# Designing a minibinder for an Spx/MgsR family regulatory protein

The target is an Spx/MgsR family RNA polymerase-binding regulatory protein from Gammaproteobacteria.

Target sequence: MLNEDRIHLHVYGIRNCDSCRAALKWLQMRNVPHTFHDFRAEGIAPELLKNWLLSPHAAGLVNRRSTTWRQLSAEEKQAAEDNPLELLPAHPTLIKRPVITNGANILDIGFSPSHLEDYI

Starting binder sequence: SNEKKYKLMLEVASYMSPEVQKAILEFLKKNRGKSAKEILEKLKPYLKRAFPKKTPDQIDDMYFHFKDNFKEKVKKQ

Computed backbone of the complex, before any changes:
């Protein structure tokens, strides 16, 4: 007999952003175990970011639609394309959020309740 | 149709935090009948006005969280 197979999700982002707050509330209301990791308070472990950049989700990680991106110099934009591992920790608002994971696997970049229903 | 997409936008509004949800629902009701394109073009300026103390990054987050979930809902239709 299988015990309840508890998923523990990890939510990475910036706590004051609505998408992150909405994701956390949604998970809490469904009693889904989770931990929040704030990019600004904790930084981003280089190995974690490297794994994300090597994953199939890498193309979705940089938020080129943001005001932060638009304010980057041409040199900084080029650096984000050439070496995102160095640039993204310096500009955490460039990372699309929340990044929601189960273990090492990215489930979502951005909060999509309809997609997450399939995993919980 | 504009009405079908409006109803999807109402559903997506429920994905926002309570504070932002209330503002977006008020906005959507005032813009019923308009195309989704016109509503989305007006939404970001509205959010800036509704939340003057939020940073540009916070406004971007609200806008794209709504827009992306709306586009996903349209694709699933």
């Amino acid at each position: 007999m299988l015990n309840e197979d508890r998923i523990h999700l990890h939510v990475y982002g910036i706590r004051n952003c609505d998408s992150c707050r909405a994701a956390l509330k949604w998970l809490q209301m469904r009693n889904v175990p989770h931990t929040f990791h704030d990019f600004r308070a904790e930084g981003i472990a280089p190995e974690l970011l490297k794994n994300w950049l090597l994953s199939p989700h890498a193309a979705g990680l940089v938020n080129r639609r943001s005001t932060t991106w638009r304010q980057l110099s041409a040199e900084e934009k080029q650096a984000a394309e050439d070496n995102p591992l160095e640039l993204l920790p310096a500009h955490p608002t460039l990372i699309k959020r929340p990044v929601i994971t189960n273990g090492a696997n990215i489930l979502d970049i951005g909060f999509s309740p309809s997609h997450l229903e399939d995993y919980i | 149709s504009n009405e079908k997409k409006y109803k999807l936008m109402l559903e997506v509004a429920s994905y926002m935090s309570p504070e932002v949800q209330k503002a977006i629902l008020e906005f959507l009701k005032k813009n019923r009948g308009k195309s989704a394109k016109e509503i989305l073009e007006k939404l970001k300026p509205y959010l800036k006005r509704a939340f003057p103390k939020k940073t540009p990054d916070q406004i971007d987050d609200m806008y794209f969280h709504f827009k992306d979930n709306f586009k996903e809902k349209v694709k699933k239709q």

All structures and effects on binding described here are computed predictions, not laboratory measurements.

## 1. H65T

Problem: With the starting binder as the reference, what does H65T do in its fourth helix?

Solution: The design ranks about the same and is not kept. Binder His65 rests against target Ser19, whereas the smaller threonine only grazes Ser19 and Phe111. The histidine ring appears dispensable, though contacts gained elsewhere may offset its loss.

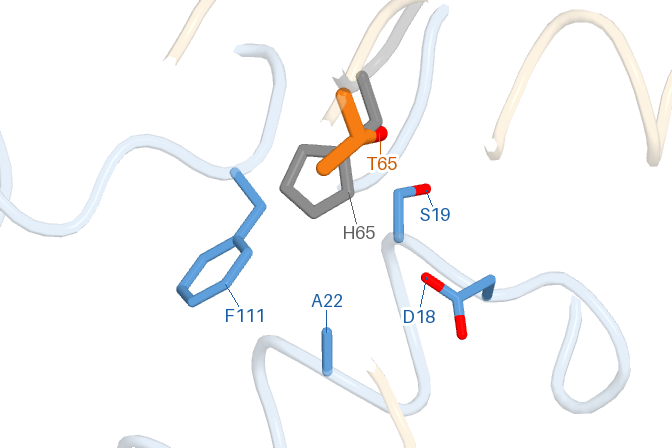
H65T near target Asp18, Ser19, Ala22 and Phe111, with the old side chain gray, the new one orange and target residues blue. Only one of the repeated predictions is pictured each time, with dashes for its possible hydrogen bonds; some don't hold up in repeat predictions, and the text doesn't count them.

## 2. M62D/E72Y

Problem: How does the binder fare with M62D/E72Y, both in helix 4?

Solution: It ranks far worse. Binder Met62 lies against target Asp18, so an aspartate here brings negative charges together. Binder Tyr72 trades the glutamate's hydrogen bond to target Ser112 for packing against Ser114 and His115. Repulsion is a plausible cause, but the changes are not separated.

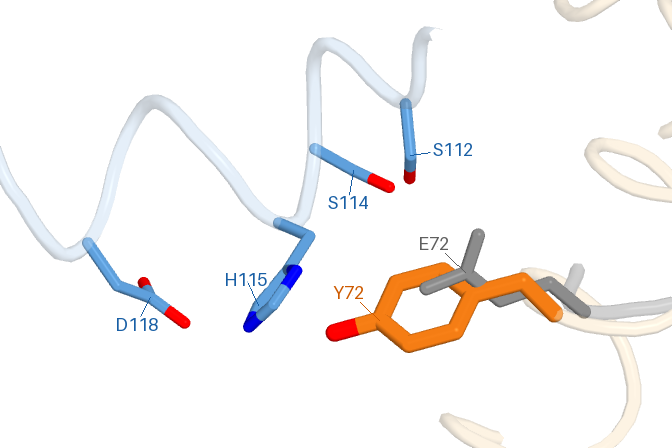
E72Y beside target Ser112, Ser114, His115 and Asp118.

## 3. D60N/D61E

Problem: D60N/D61E removes one charge in helix 4 and lengthens its neighbour. What follows?

Solution: The design ranks worse than the reference. Binder Asp60 packs against target Ser66 and hydrogen-bonds to Thr67, contacts the asparagine loses. Binder Asp61 hydrogen-bonds to the backbone of target Asp18 and Ser19 and to the Ser19 hydroxyl, and forms a salt bridge with Arg97. Glutamate retains only the packing against target Cys17, suggesting that a short carboxylate fits better. Either change could be responsible.

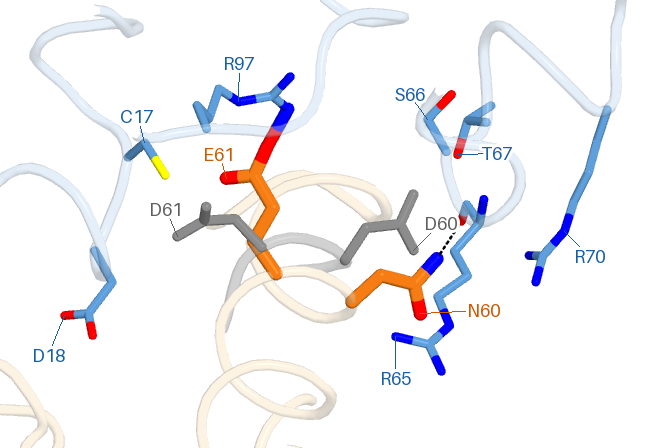
D60N/D61E with target Cys17, Asp18, Arg65, Ser66, Thr67, Arg70 and Arg97.

## 4. D61A/N69S

Problem: What happens when D61A/N69S shortens two side chains in helix 4?

Solution: The result ranks far worse, and its position on the target is uncertain. Alanine cannot make the side-chain hydrogen bonds of binder Asp61, and serine may be too short to replace the bond from binder Asn69 to the backbone of target Phe111. These explanations rest on the reference structure alone.

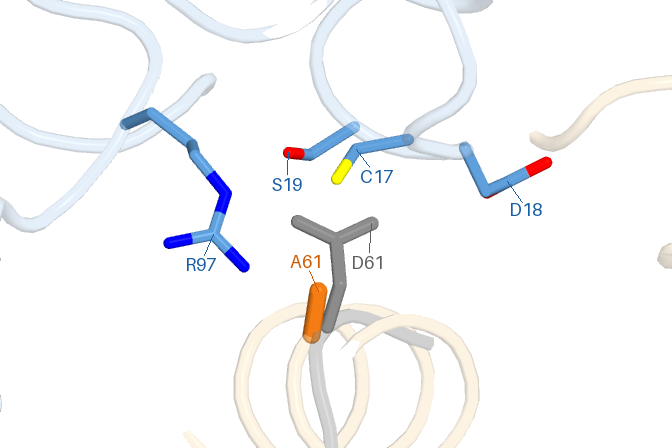
D61A laid onto the reference's pose, with target Cys17, Asp18, Ser19 and Arg97.

## 5. Y15I

Problem: Y15I replaces an aromatic residue in helix 1 with a branched one. Does it matter?

Solution: The ranking is essentially unchanged, so the reference stays. Isoleucine packs against target Pro113 as binder Tyr15 does, suggesting that this nonpolar contact needs neither the aromatic ring nor the hydroxyl.

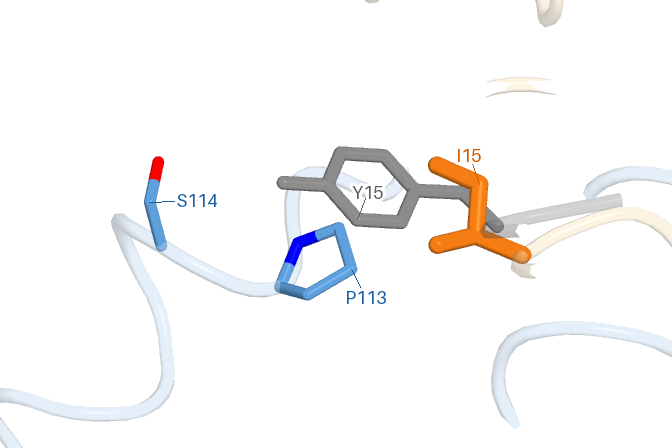
Y15I next to target Pro113 and Ser114.

## 6. D61E/D68N

Problem: Where does D61E/D68N, another pair in helix 4, leave the design?

Solution: It ranks far worse. Binder Glu61 again touches target Cys17 without the aspartate's hydrogen bonds. Neutral Asn68 also forfeits the salt bridge from binder Asp68 to target Arg65. Both losses probably hurt, in unknown proportions.

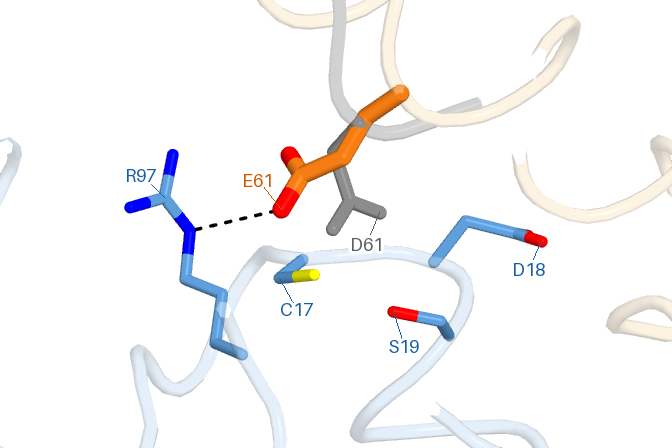
D61E among target Cys17, Asp18, Ser19 and Arg97.

## 7. Y15W/K54P

Problem: Y15W/K54P enlarges a ring in helix 1 and puts proline in the loop before helix 4. How does it rank?

Solution: Far worse, with no reliable placement of the binder. In the reference, binder Tyr15 meets target Pro113, and binder Lys54 sits near the like-charged target Arg21. Removing that charge might seem helpful, but proline could distort the loop, or tryptophan could be too bulky.

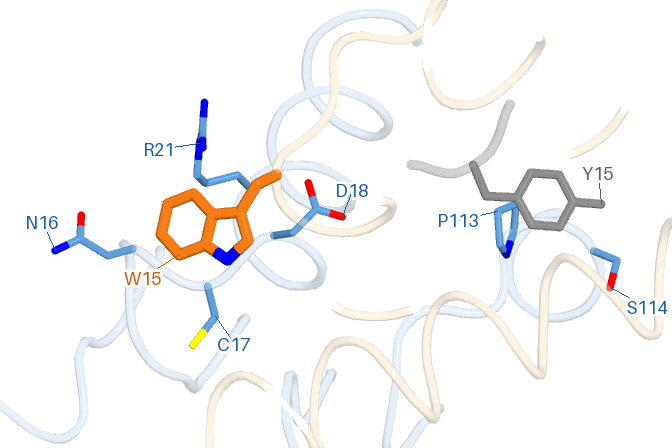
Y15W laid onto the reference's pose, with target Asn16, Cys17, Asp18, Arg21, Pro113 and Ser114.

## 8. E19D/E72I

Problem: What comes of E19D/E72I, in helices 2 and 4?

Solution: The design ranks level with the reference and is set aside. Binder Glu19 only brushes target Arg21, and the shorter aspartate makes no lasting contact. Binder Ile72 cannot hydrogen-bond to target Ser112. Elsewhere, binder Ser17 and Val20 leave target Asp18, while binder Tyr15 gains packing against target Ala22 and Trp26, perhaps compensating.

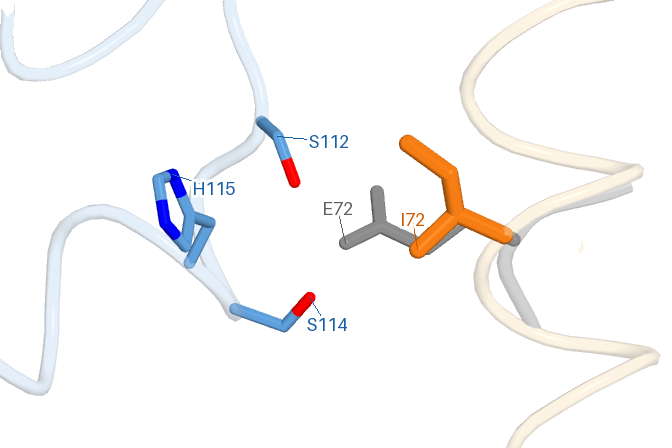
E72I facing target Ser112, Ser114 and His115.

## 9. E72I

Problem: What does E72I do alone?

Solution: Again the ranking holds steady, and the change is not kept. The isoleucine skims target Ser112 and Ser114, and the same rearrangement appears around binder Tyr15 and Ser17. The hydrogen bond from binder Glu72 thus seems expendable, and E19D evidently adds little in design 8.

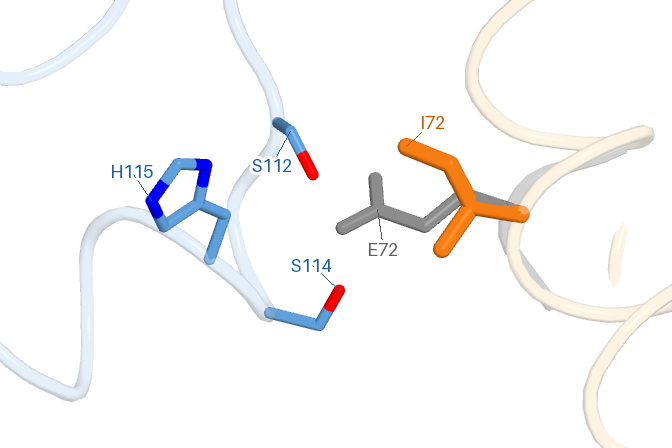
E72I with target Ser112, Ser114 and His115.

## 10. K44Q/D61S

Problem: K44Q/D61S neutralizes a residue in each of helices 3 and 4. What is the effect?

Solution: This design ranks far worse. Glutamine removes the positive charge of binder Lys44 from near target Arg70, which should be harmless or helpful. Binder Ser61, however, makes only glancing contact with target Cys17, Ser19 and Arg97. Losing the aspartate's hydrogen bonds is the likelier cause.

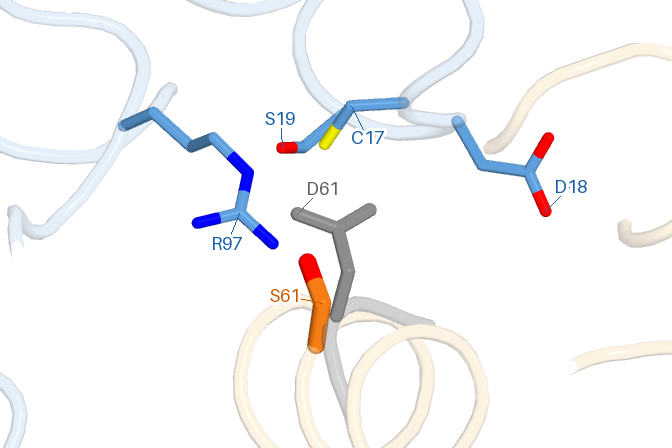
D61S near target Cys17, Asp18, Ser19 and Arg97.

## 11. Y15P

Problem: How does the end of helix 1 respond to Y15P?

Solution: The binder ranks far worse. Proline hardly reaches target Pro113, against which both tyrosine and isoleucine pack. Binder Ser17 and Val20 also lose target Asp18, although design 9 tolerates that. Lost packing and proline's restricted backbone are therefore better explanations.

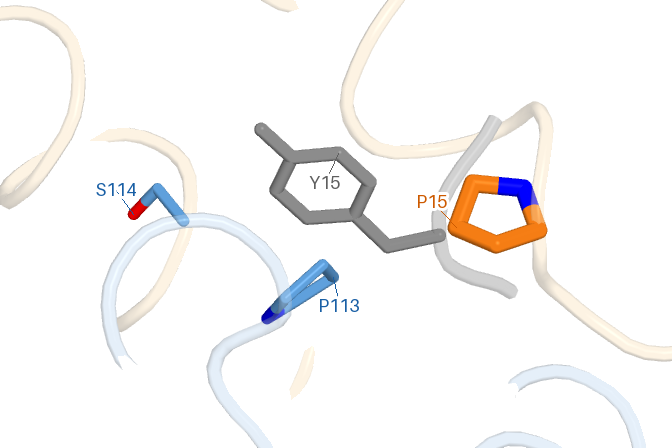
Y15P beside target Pro113 and Ser114.

## 12. V20T

Problem: V20T swaps a methyl group for a hydroxyl in helix 2. What results?

Solution: The design ranks better and becomes the reference. Binder Val20 presses a nonpolar side chain against charged target Asp18. Threonine has nearly the same shape, keeps the packing and adds a hydrogen bond to that aspartate, which probably explains the gain. Elsewhere, binder Glu72 gains a hydrogen bond to target Ser114, and binder Asp61 loses its salt bridge with target Arg97.

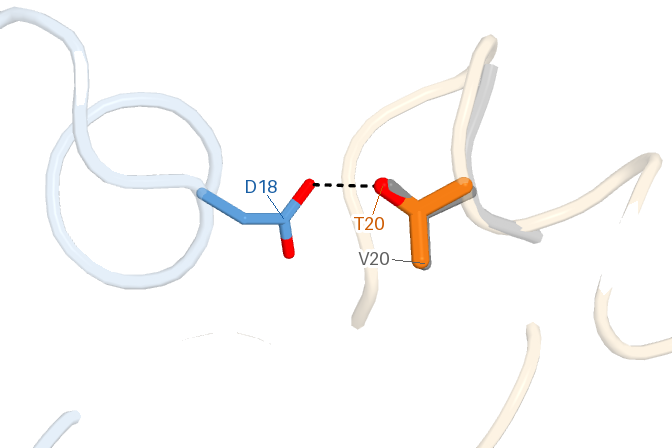
V20T next to target Asp18.

## 13. S17N/D61E

Problem: With binder Thr20 in place, what does S17N/D61E do?

Solution: It ranks far worse. Binder Ser17, in the loop before helix 2, hydrogen-bonds to target Asp18. Asparagine does too, and adds packing against target Asp18, Arg21 and Ala22. Binder Glu61 this time keeps hydrogen bonds to target Ser19, but lacks the one to the Asp18 backbone, and binder Thr20 stops packing against Asp18. The larger side chains may crowd this spot, though the contacts do not clearly explain so large a drop.

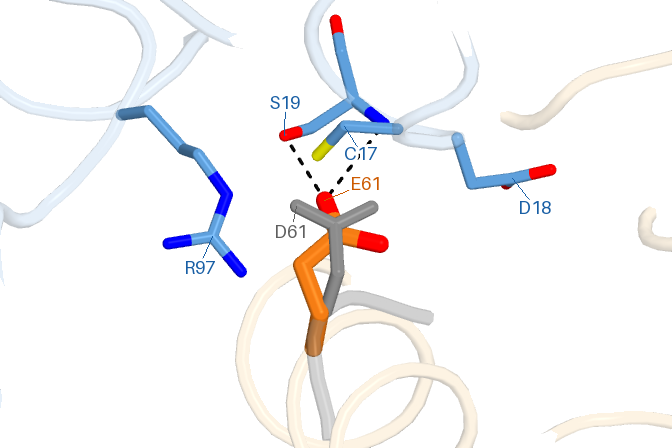
D61E with target Cys17, Asp18, Ser19 and Arg97.

## 14. Q58E/K75A

Problem: Q58E/K75A makes helix 4 more negative. How does the design compare?

Solution: It ranks better, and both changes enter the reference. Binder residue 58 only grazes target Asn16 before and after, and residue 75 has no steady contact, so direct contacts do not explain the gain. Binder Asp57 exchanges its salt bridge with target Arg97 for hydrogen bonds to Thr67 and Thr68, but these also appear in design 13. Extra negative charge may suit this arginine-rich surface, although neither change can be credited alone.

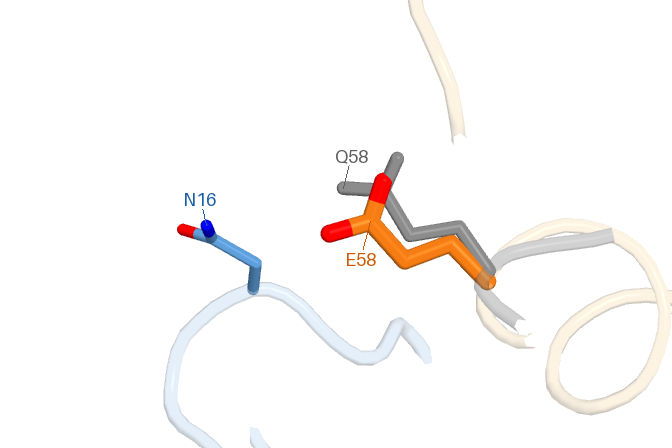
Q58E beside target Asn16.

## 15. M16F/K44R

Problem: What follows from M16F/K44R, in the loop after helix 1 and in helix 3?

Solution: The design ranks worse. Binder Phe16, like the methionine, only brushes target Asp18 and Ala22, while binder Arg44 no longer sits close to target Arg70. Neither explains much directly. The cost may be indirect: binder Glu19 loses a salt bridge with target Arg21, and binder Asp57 loses its bonds to the backbone of target Thr67 and Thr68.

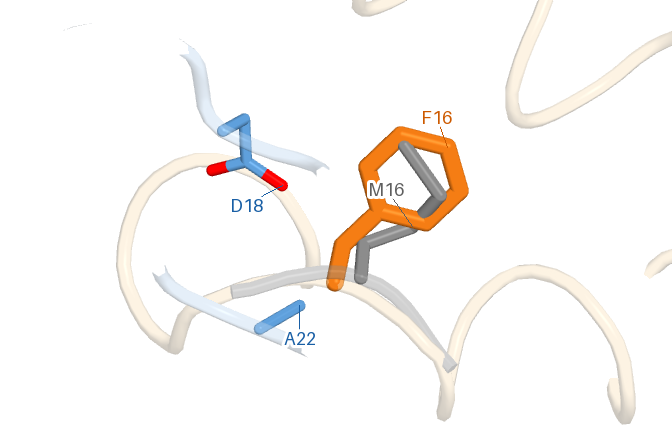
M16F near target Asp18 and Ala22.

## 16. D61E/N69D

Problem: How does the current reference take D61E/N69D in helix 4?

Solution: The design ranks far worse, and no dependable binding arrangement emerges. Glutamate may again fit poorly where binder Asp61 meets target Asp18 and Ser19. Binder Asp69 lacks the asparagine's amide donor, which could cost the hydrogen bond to the backbone of target Phe111.

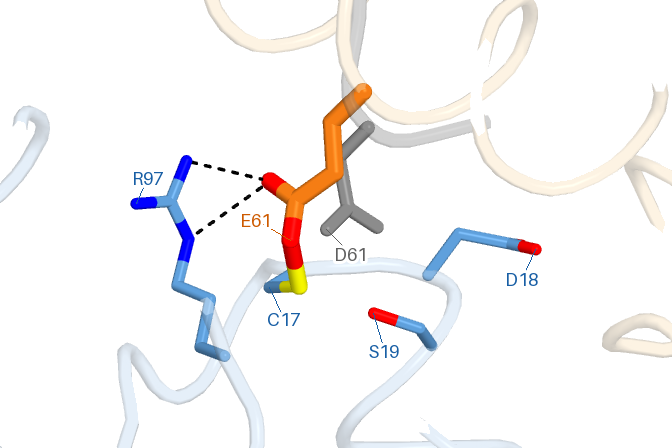
D61E among target Cys17, Asp18, Ser19 and Arg97.

## 17. T20R/E58I

Problem: T20R/E58I adds a positive charge to helix 2 and a nonpolar group to helix 4. What is the outcome?

Solution: It ranks far worse. Binder Arg20 replaces the threonine's hydrogen bond with a salt bridge to target Asp18 and bonds to the Asn16 backbone, but also approaches the positive Arg21. Binder Ile58 gains packing against target Asn16 and Cys17. Repulsion, crowding or the lost negative charge could outweigh these new contacts.

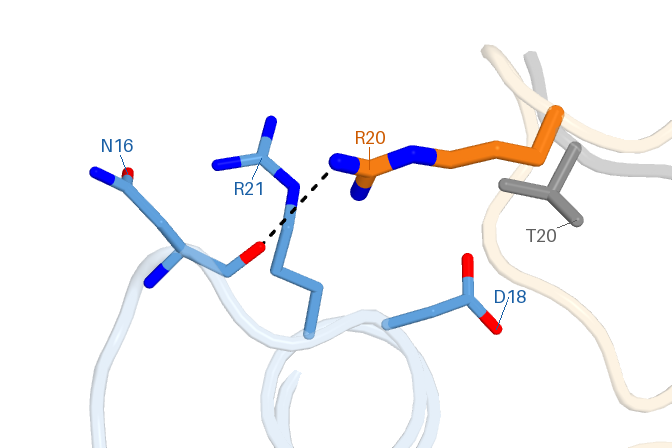
T20R with target Asn16, Asp18 and Arg21.

## 18. S17D/D60S

Problem: What happens when S17D/D60S adds an aspartate before helix 2 and removes one from helix 4?

Solution: The design ranks far worse. Binder Asp17 forms salt bridges with target Arg21 and Lys25, but sets a negative charge beside Asp18, where the serine's side chain made a hydrogen bond. Binder Ser60 bonds to the backbone of target Arg65 and gives up Ser66 and Thr67. Either change could account for the decline.

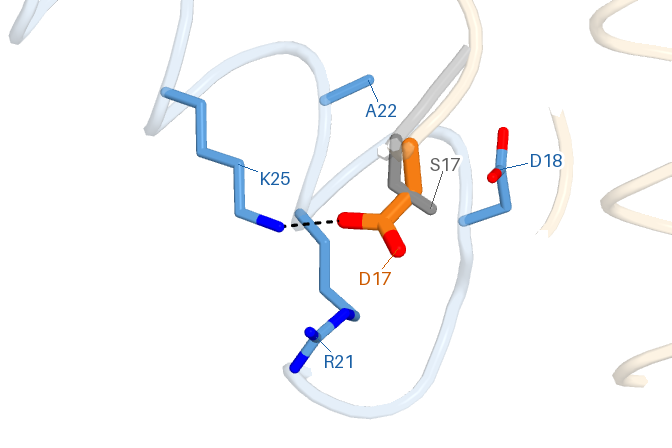
S17D near target Asp18, Arg21, Ala22 and Lys25.

## The final design

The best is design 14, carrying V20T/Q58E/K75A. It ranks far better than the starting binder, and its interface is predicted with confidence.

Final binder sequence: SNEKKYKLMLEVASYMSPETQKAILEFLKKNRGKSAKEILEKLKPYLKRAFPKKTPDEIDDMYFHFKDNFKEKVAKQ

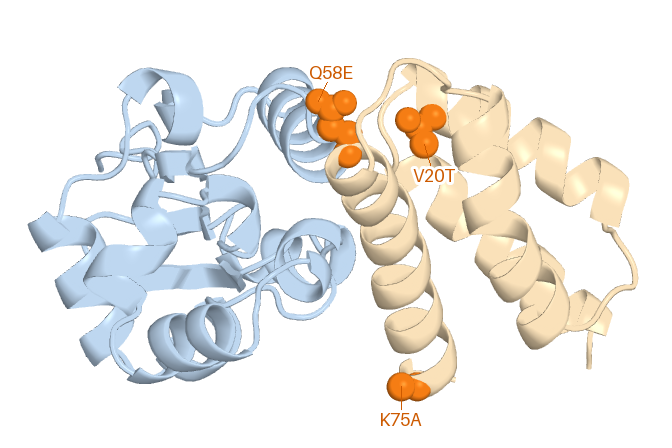
The final complex, with the target pale blue, the binder pale orange and side chains that differ from the start as orange spheres.

## What this target wants

The predictions favor a binder whose fourth helix presents short acidic side chains. Binder Asp61 appears central, hydrogen-bonding to target Asp18 and Ser19. Every design replacing it ranks worse, even with glutamate, though each carries a second change. Binder Asp57 and Asp60 engage target Thr67, Asp68 pairs with target Arg65, and Asn69 bonds to the backbone of target Phe111.

Around target Asp18, the predictions favor small, neutral hydrogen-bond donors: serine at binder position 17 and, with the clearest evidence, threonine at 20. Binder position 15 suits tyrosine or isoleucine against target Pro113. Binder position 65 tolerates threonine and 72 tolerates isoleucine, while Glu58 and Ala75 are favored as a pair.

The predictions argue against proline at binder position 15. Less certainly, since the evidence comes from paired changes, they disfavor aspartate at 17 or 62, arginine at 20, and giving up the aspartate at 60. Target Asp18 and Arg21 lie close together, so a charge that attracts one risks repelling the other.